The target was a thioesterase from Fulvivirga imtechensis.

Target sequence: MFCLPFAGGNKYSFGEYERFAPEFVEVIPVELPGRGSRADEALLTNIYDLAEDVFFSIKNKLDKPYILYGHSMGGLLAYLTAKLIIKNFSSEPLHMFITGCTAPSTRDKSYLHLLSKEDFIKKLKELGGCPEEILNNGDILDFFEPIIKADFQAVESFEYQQTTPFDIPLTLMFGMSEKVTQSEMREWQKETTRSIDIIQMPGDHFFINQFGFQIIKVIARKISNQLQKL

Starting nanobody, numbered sequentially along the chain: EVQLVESGGGLVQTGDSLRLSCAASGSDLGFDEMAWFRQAPGKQRELVARVGSRGKANYADFAKVRFTISRDTAKQTVYLQMSSLRPEDTAVYYCAVVQGMKLYWGQGTQVTVSS

The two are predicted to dock like this:
């Protein structure tokens, strides 16, 4: 399972998935430029450049059955990476799991990367994914803010163009407290010729921080029958 | 679990030099970003310097001229060479490693610069 992070996240954001994954699932966090082990590299501000980097990072590891997972920004990256995999005639994923991300066709433009520092902090508090330690200390926040703003800018660079649907099963999960509708999530059906599953989880946009076990359990159940048919 | 142990602090005079060390253990940190922070009495922790996996360093403005961050990836150790110390450099100095949206902190080492 290749795991793609949310805005400001890195490869360590998936520790619960690594801890709870069954033996037949290897969790492979994908590191993005400008953070974590790649902190010496420039931050990318274009979502298509990020997707190309993701594809380059995984393209030599697609010889085994695999799945893509993405949360928020990582959901959009999973979508774009799947398009690149198909374009390059690479082996396709068995299944894609997307959490906290509305369909590509429903995405509204925002300009979160242009907010004042005060409004940016308010928005991070509203989203719920940023620890109070970070939000309450300007120098600690300055450590993460460039990464988060670059990732917001990258997501905001996305321009939806209707393309041929892929033939990959999708499972979508979102928090009950998120400002996202069932109708917006159902728009994901436009992107695949396969049926989609939509699962509501307790909590907000960062329900993944508390429900990592339940998410892995859903993933393992969905793919176990597919692996037995190979 | 990540563990960080700072050393090399102490009482020094204005104009003296000190070298701080931070030994990391508990996981392979050779590729993680590491940093030095400091906290003066009654103030918040402030960034001093940060260093990436390949040794690229960035400094706070007050540290650019007088302080040098470096790392030894083989020893999982980060250093802060401080020169031309001033009384305003008096603080507890903390080592940090970045994993996820989280900083892992050491216990700190006290640096006191007398006038």
């Amino acid at each position: 399972m290749f795991c793609l992070p949310f805005a400001g996240g890195n490869k360590y954001s998936f520790g619960e998935y690594e801890r709870f994954a069954p033996e037949f699932v290897e969790v492979i966090p994908v590191e993005l430029p400008g953070r974590g082990s790649r902190a010496d590299e420039a931050l990318l501000t274009n979502i298509y450049d990020l997707a190309e980097d993701v594809f380059f990072s995984i393209k030599n590891k697609l010889d085994k059955p695999y799945i893509l997972y993405g949360h928020s920004m990582g959901g959009l990256l999973a979508y774009l990476t799947a398009k690149l995999i198909i374009k390059n005639f690479s082996s396709e994923p068995l299944h894609m799991f997307i959490t906290g991300c509305t369909a590509p066709s429903t995405r509204d433009k925002s300009y979160l990367h242009l907010l004042s520092k005060e409004d940016f902090i308010k928005k991070l508090k509203e989203l719920g994914g940023c620890p109070e330690e970070i939000l309450n200390n300007g120098d600690i926040l300055d450590f993460f803010e460039p990464i988060i703003k670059a990732d917001f800018q990258a997501v905001e660079s996305f321009e939806y163009q209707q393309t041929t649907p892929f033939d990959i099963p999708l499972t979508l999960m979102f928090g009950m407290s998120e400002k996202v509708t069932q109708s917006e999530m159902r728009e994901w059906q436009k992107e695949t010729t396969r049926s989609i599953d939509i699962i509501q989880m307790p909590g907000d946009h960062f329900f993944i921080n508390q429900f990592g076990f339940q998410i892995i359990k859903v993933i393992a159940r969905k793919i176990s029958n597919q692996l037995q048919k190979l | 679990e990540v563990q960080l142990v700072e050393s090399g602090g102490g009482l020094v005079q204005t104009g003296d030099s000190l070298r701080l060390s931070c030994a990391a253990s508990g996981s392979d940190l050779g590729f993680d970003e590491m940093a030095w922070f400091r906290q003066a009495p009654g103030k918040q922790r402030e960034l001093v310097a940060r260093v990436g996996s390949r040794g690229k360093a960035n400094y706070a403005d007050f540290a650019k001229v007088r302080f040098t961050i470096s790392r030894d990836t083989a020893k999982q150790t980060v250093y802060l060479q401080m020169s031309s110390l001033r009384p305003e450099d008096t603080a507890v100095y903390y080592c940090a490693v970045v994993q996820g949206m989280k900083l892992y902190w050491g216990q700190g080492t006290q640096v006191t610069v007398s006038s």

All structures and effects on binding described here were computed, not measured.

## Mutant 1: S53P, V98A, Q99R

Combining S53P in CDR2 with V98A and Q99R in CDR3 was predicted to improve binding. Pro53 rested against target Ser37, whose backbone the serine had hydrogen-bonded. The smaller Ala98 retained target Phe143 but lost Phe144, while Arg99 lay against target Tyr12 as the glutamine had. No single substitution could be credited, and all three passed into the current lead.

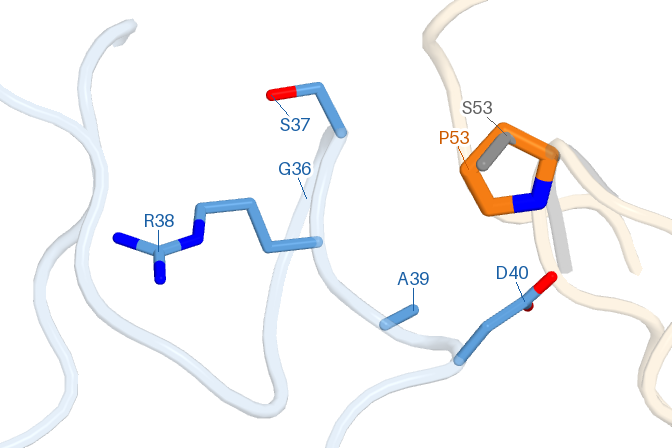
S53P near target Ser37 and Asp40, with the old side chain gray, the new one orange and target residues blue. These views use one predicted model apiece and draw its polar contacts as dashes; some don't hold up in repeat predictions, and the text doesn't count them.

## Mutant 2: R50Y, G52L, P53H

The CDR2 substitutions R50Y, G52L and P53H came out far behind in the prediction. In the current lead, Arg50 engaged target Phe143, Gly52 grazed target Ala39 and Asp40, and Pro53 met target Ser37. The mutant could not be placed reliably on the target, so neither its contacts nor the responsible substitution could be identified.

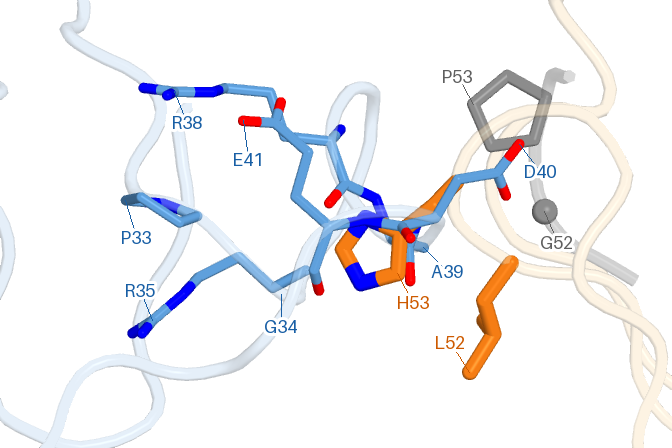
P53H and G52L overlaid on the earlier pose, near target Arg38, Ala39 and Asp40.

## Mutant 3: K56R

K56R, in CDR2, left predicted binding about the same. Lys56 had leaned on target Asp40, and arginine preserved both that contact and the positive charge while adding hydrogen bonds to the same residue. These brought no clear advantage, and lysine stayed.

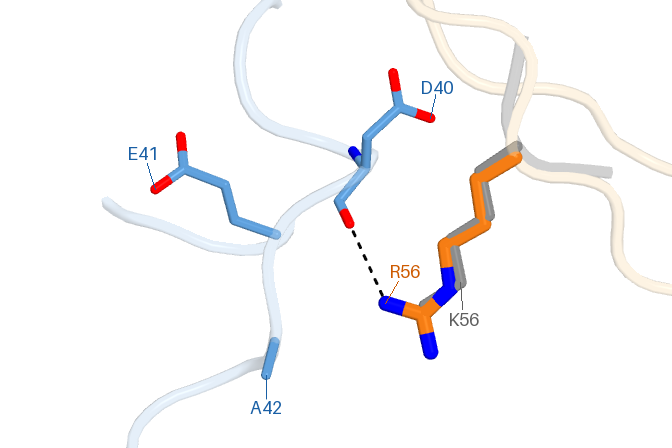
K56R beside target Asp40, Glu41 and Ala42.

## Mutant 4: G52R

The calculation was essentially indifferent to G52R in CDR2. Where glycine had only brushed target Ala39 and Asp40, arginine settled against Asp40. However, binder Lys56 lost its contact with that aspartate, and binder Arg50 lost its hydrogen bond to target Phe143. Gains and losses may have canceled, and the substitution was not kept.

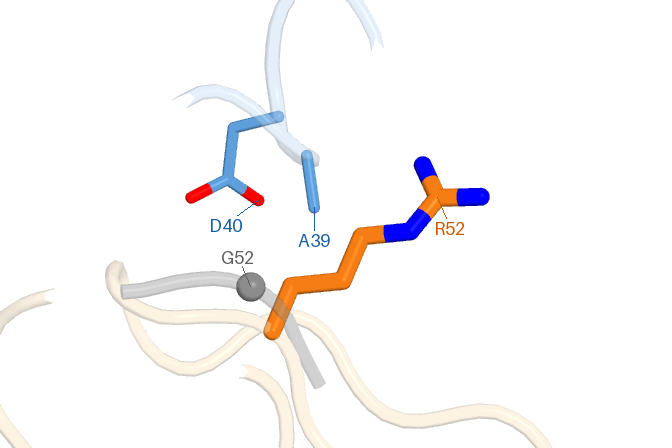
G52R beside target Ala39 and Asp40.

## Mutant 5: G52D

At the same position, G52D was predicted to destabilize the complex greatly. Asp52 found no lasting partner, and binder Asp32, Glu33 and Pro53 each lost an interaction with the target. Since the larger arginine had been tolerated, size was an unlikely cause. More plausibly, the new carboxylate was repelled by target Asp40.

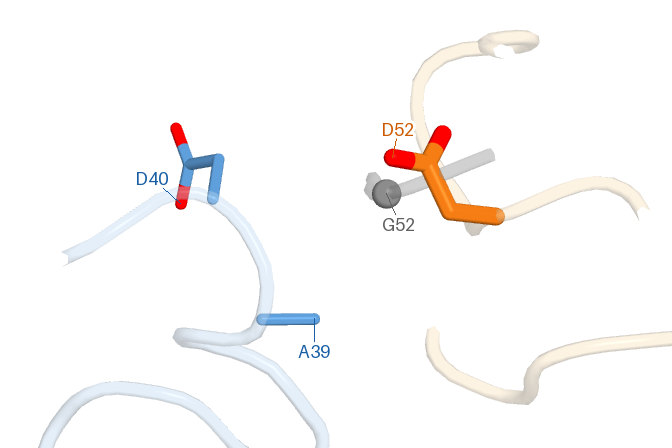
G52D beside target Ala39 and Asp40.

## Mutant 6: R50L

R50L, in CDR2, was strongly disfavored by the calculation. Arg50 had lain against target Phe143 and hydrogen-bonded to its backbone. Leucine, whose side chain cannot form such a bond, instead touched target Asp139 in a shifted pose, and binder Phe37 also lost target Phe143. The arginine therefore appeared to help orient the whole nanobody.

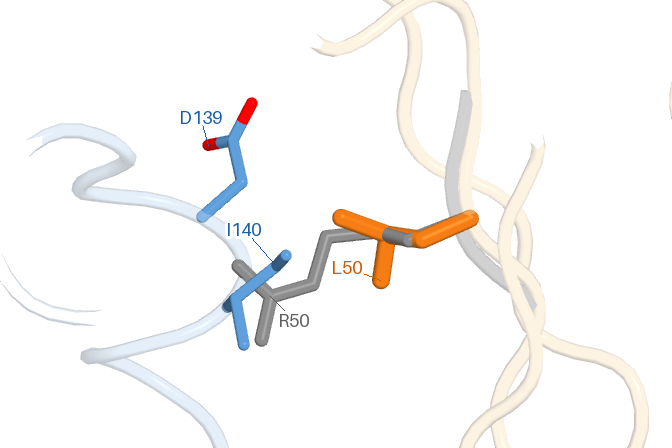
R50L near target Asp139 and Ile140, with the old binder overlaid on the new pose.

## Mutant 7: D32I

With D32I in CDR1, the design came out roughly level with the current lead. Isoleucine gave up the aspartate's hydrogen bond to target Tyr12 but stayed against that residue and also reached target Gly36, which gained a backbone hydrogen bond with binder Glu33. The exchange seemed an even one, and Asp32 was retained.

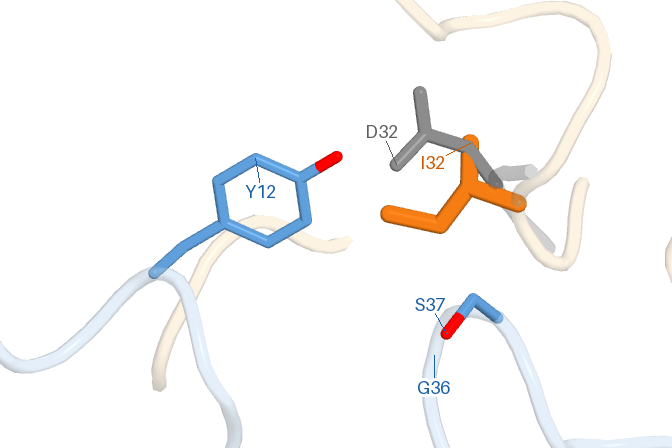
D32I with target Tyr12, Gly36 and Ser37.

## Mutant 8: R54G

Removing a CDR2 side chain through R54G had little effect on predicted binding. Salt bridges to target Asp40 and Glu41 disappeared, as did packing against Asp40, but the hydrogen bond from the binder's backbone to that aspartate survived. The salt bridges apparently contributed little, as is common when water competes for charged groups. The current lead was unchanged.

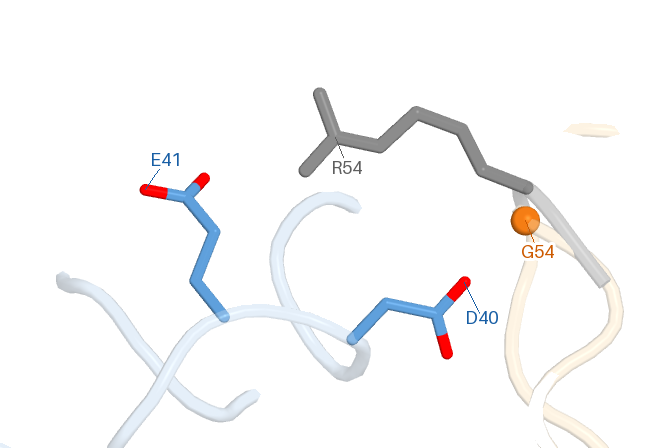
R54G beside target Asp40 and Glu41.

## Mutant 9: F31I, G100L, L103N

F31I in CDR1, together with G100L and L103N in CDR3, was predicted to impair binding severely. Phe31 had made only glancing contacts, but the Gly100 backbone had hydrogen-bonded to target Asn10, and Leu103 had covered target Ile140, Phe143 and Phe144. Crowding at position 100 or lost hydrophobic contact at 103 might have been responsible, though no dependable pose emerged and the effects could not be separated.

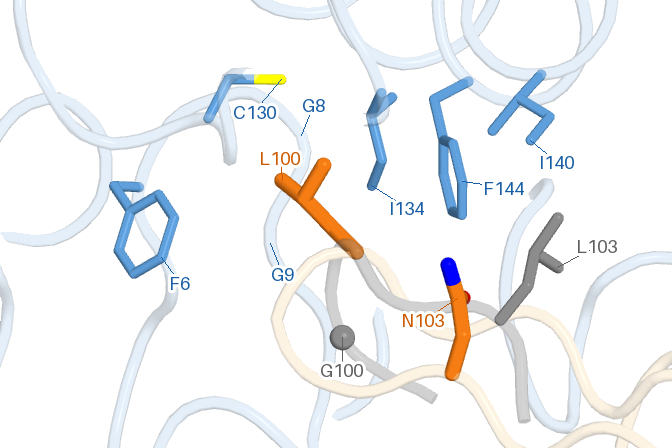
G100L and L103N overlaid on the earlier pose, near target Gly8, Ile140 and Phe144.

## Mutant 10: M101N

The CDR3 substitution M101N came out ahead in the prediction. Methionine had touched target Gly8, Cys130 and Ile148, whereas the shorter, polar asparagine rested on target Ile134. Elsewhere, binder Phe37 gained contact with target Asp139. These contacts did not readily explain the improvement. Asn101 was carried forward in the current lead.

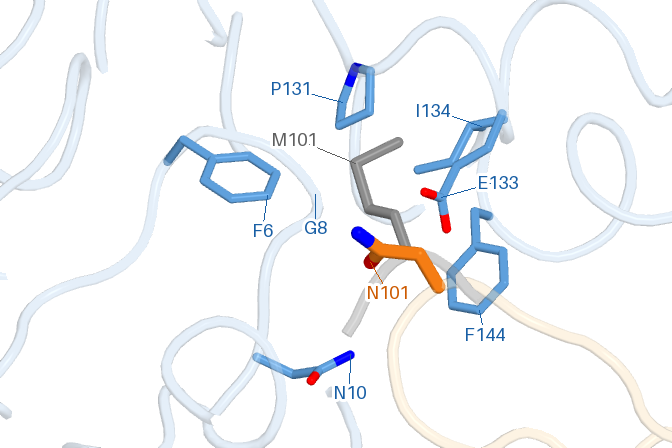
M101N among target Gly8, Asn10, Ile134 and Phe144.

## Mutant 11: A35S

A35S, at the end of CDR1, fell far behind the current lead in the prediction. The alanine methyl group had sat against target Phe143, which serine scarcely reached. Binder Glu33 also lost that phenylalanine, although binder Leu47 gained it. A hydroxyl group was probably ill suited to this spot, since it would shed water beside a nonpolar ring without finding a good hydrogen-bonding partner.

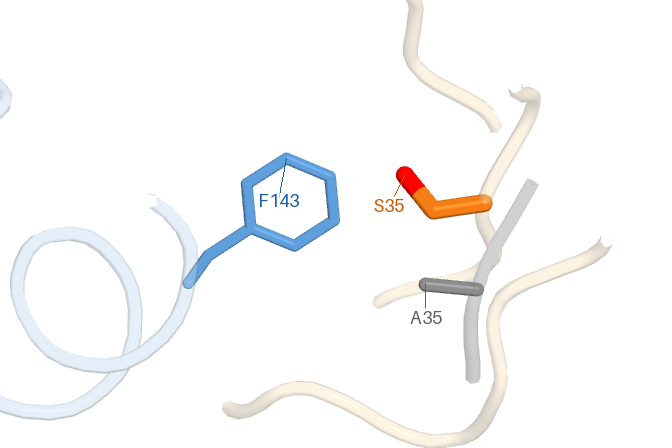
A35S beside target Phe143.

## Mutant 12: F31D

In CDR1, F31D was predicted to stabilize the complex. The bulky phenylalanine had only skimmed target Gly36 and Ser37, whereas Asp31 fitted against Ser37 and formed a backbone-to-backbone hydrogen bond with it. The smaller residue may have allowed the two main chains to approach each other. This mutant became the current lead.

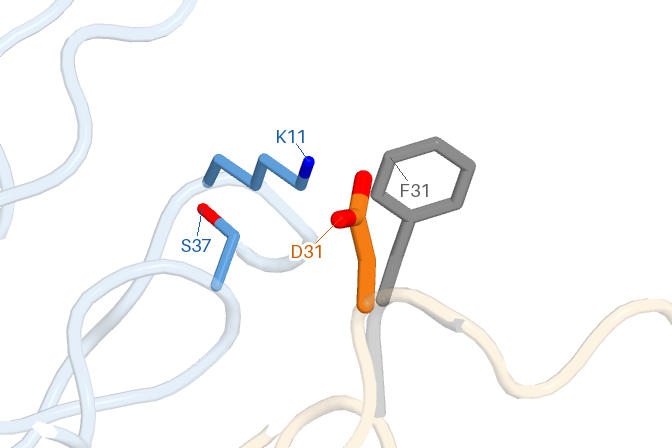
F31D with target Lys11 and Ser37.

## Mutant 13: R50Y

Made on its own, R50Y in CDR2 was predicted to impair binding greatly. Tyrosine still lay against target Phe143 but lacked the arginine's hydrogen bond to its backbone. Taken with R50L, this suggested that nonpolar contact was insufficient here, and that the long reach, hydrogen bonding or charge of arginine mattered.

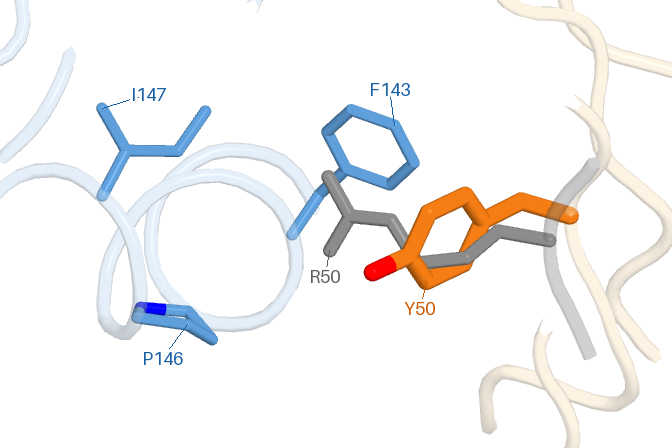
R50Y with target Phe143, Pro146 and Ile147.

## Mutant 14: E33L

The calculation heavily disfavored E33L in CDR1. Leucine touched target Ala39 and Phe143 just as glutamate had, so the direct contacts offered no explanation. Elsewhere, binder Arg54 lost a hydrogen bond to the backbone of target Ser37, and binder Leu103 parted from target Asp139. The carboxylate may have helped organize the surrounding binder residues.

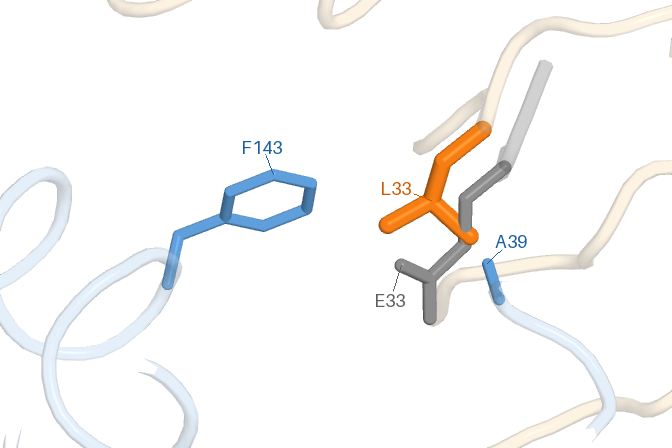
E33L with target Ala39 and Phe143.

## Mutant 15: D31N, E33D, R50T

D31N and E33D in CDR1, combined with R50T in CDR2, were predicted to destabilize the complex markedly. The replaced residues had engaged target Ser37, Ala39 and Phe143, and no trustworthy arrangement was found for the mutant. Losing Arg50 was a plausible cause, given the single substitutions there, but the other two changes could also have contributed.

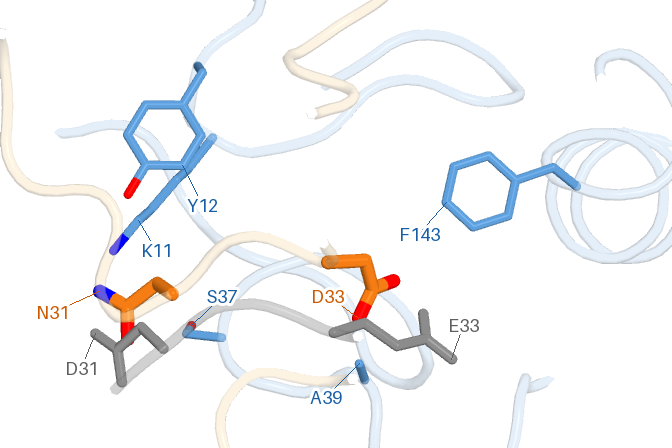
D31N and E33D near target Ser37, Ala39 and Phe143.

## Mutant 16: D32W

D32W, in CDR1, was neither favored nor disfavored to any clear degree. Asp32 by now only grazed target Tyr12, and tryptophan made no persistent contact. Binder Asp31 lost its backbone hydrogen bond to target Ser37 without evident cost, which cautioned against crediting that bond alone for the effect of F31D. The tryptophan was not adopted.

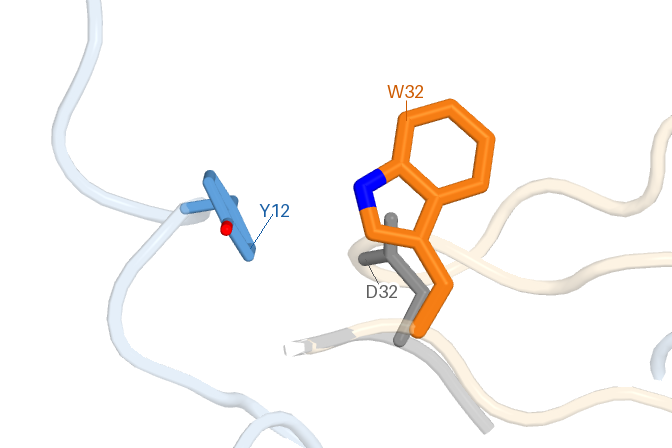
D32W beside target Tyr12.

## The resulting design

Mutant 12 was the best design overall. It carried S53P, V98A, Q99R, M101N and F31D, came out far ahead of the starting nanobody in the prediction, and had a confidently modelled interface.

Final sequence: EVQLVESGGGLVQTGDSLRLSCAASGSDLGDDEMAWFRQAPGKQRELVARVGPRGKANYADFAKVRFTISRDTAKQTVYLQMSSLRPEDTAVYYCAVARGNKLYWGQGTQVTVSS

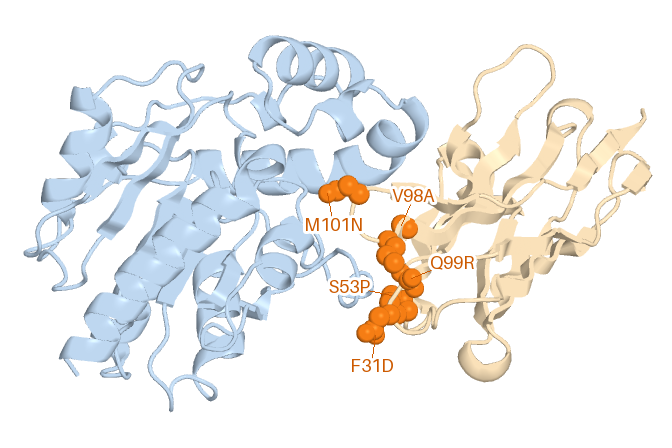
The final complex, with the target pale blue, the binder pale orange and side chains that differ from the start as orange spheres.

The predictions favored a binder that surrounded target Phe143, which in the final design met binder Glu33, Phe37, Leu47, Arg50, Ala98 and Leu103. The clearest preferences lay in this region: arginine at position 50, offering both packing and a hydrogen bond to the target backbone, glutamate over leucine at 33, and small, nonpolar alanine over serine at 35.

Along the target loop containing Ser37 and Asp40, the favored design relied largely on backbone hydrogen bonds, with aspartate preferred to phenylalanine at binder position 31. In CDR3, asparagine was preferred to methionine at 101, beside a Gly100 whose backbone bonded to target Asn10. Pro53, Ala98 and Arg99 were supported only as a group, while binder positions 32, 54 and 56 tolerated the changes tried.

The calculations argued against replacing binder Arg50, making position 33 hydrophobic, adding a hydroxyl at 35, or placing a negative charge at 52 near target Asp40. With less certainty, they also favored leaving binder Gly100 and Leu103 intact.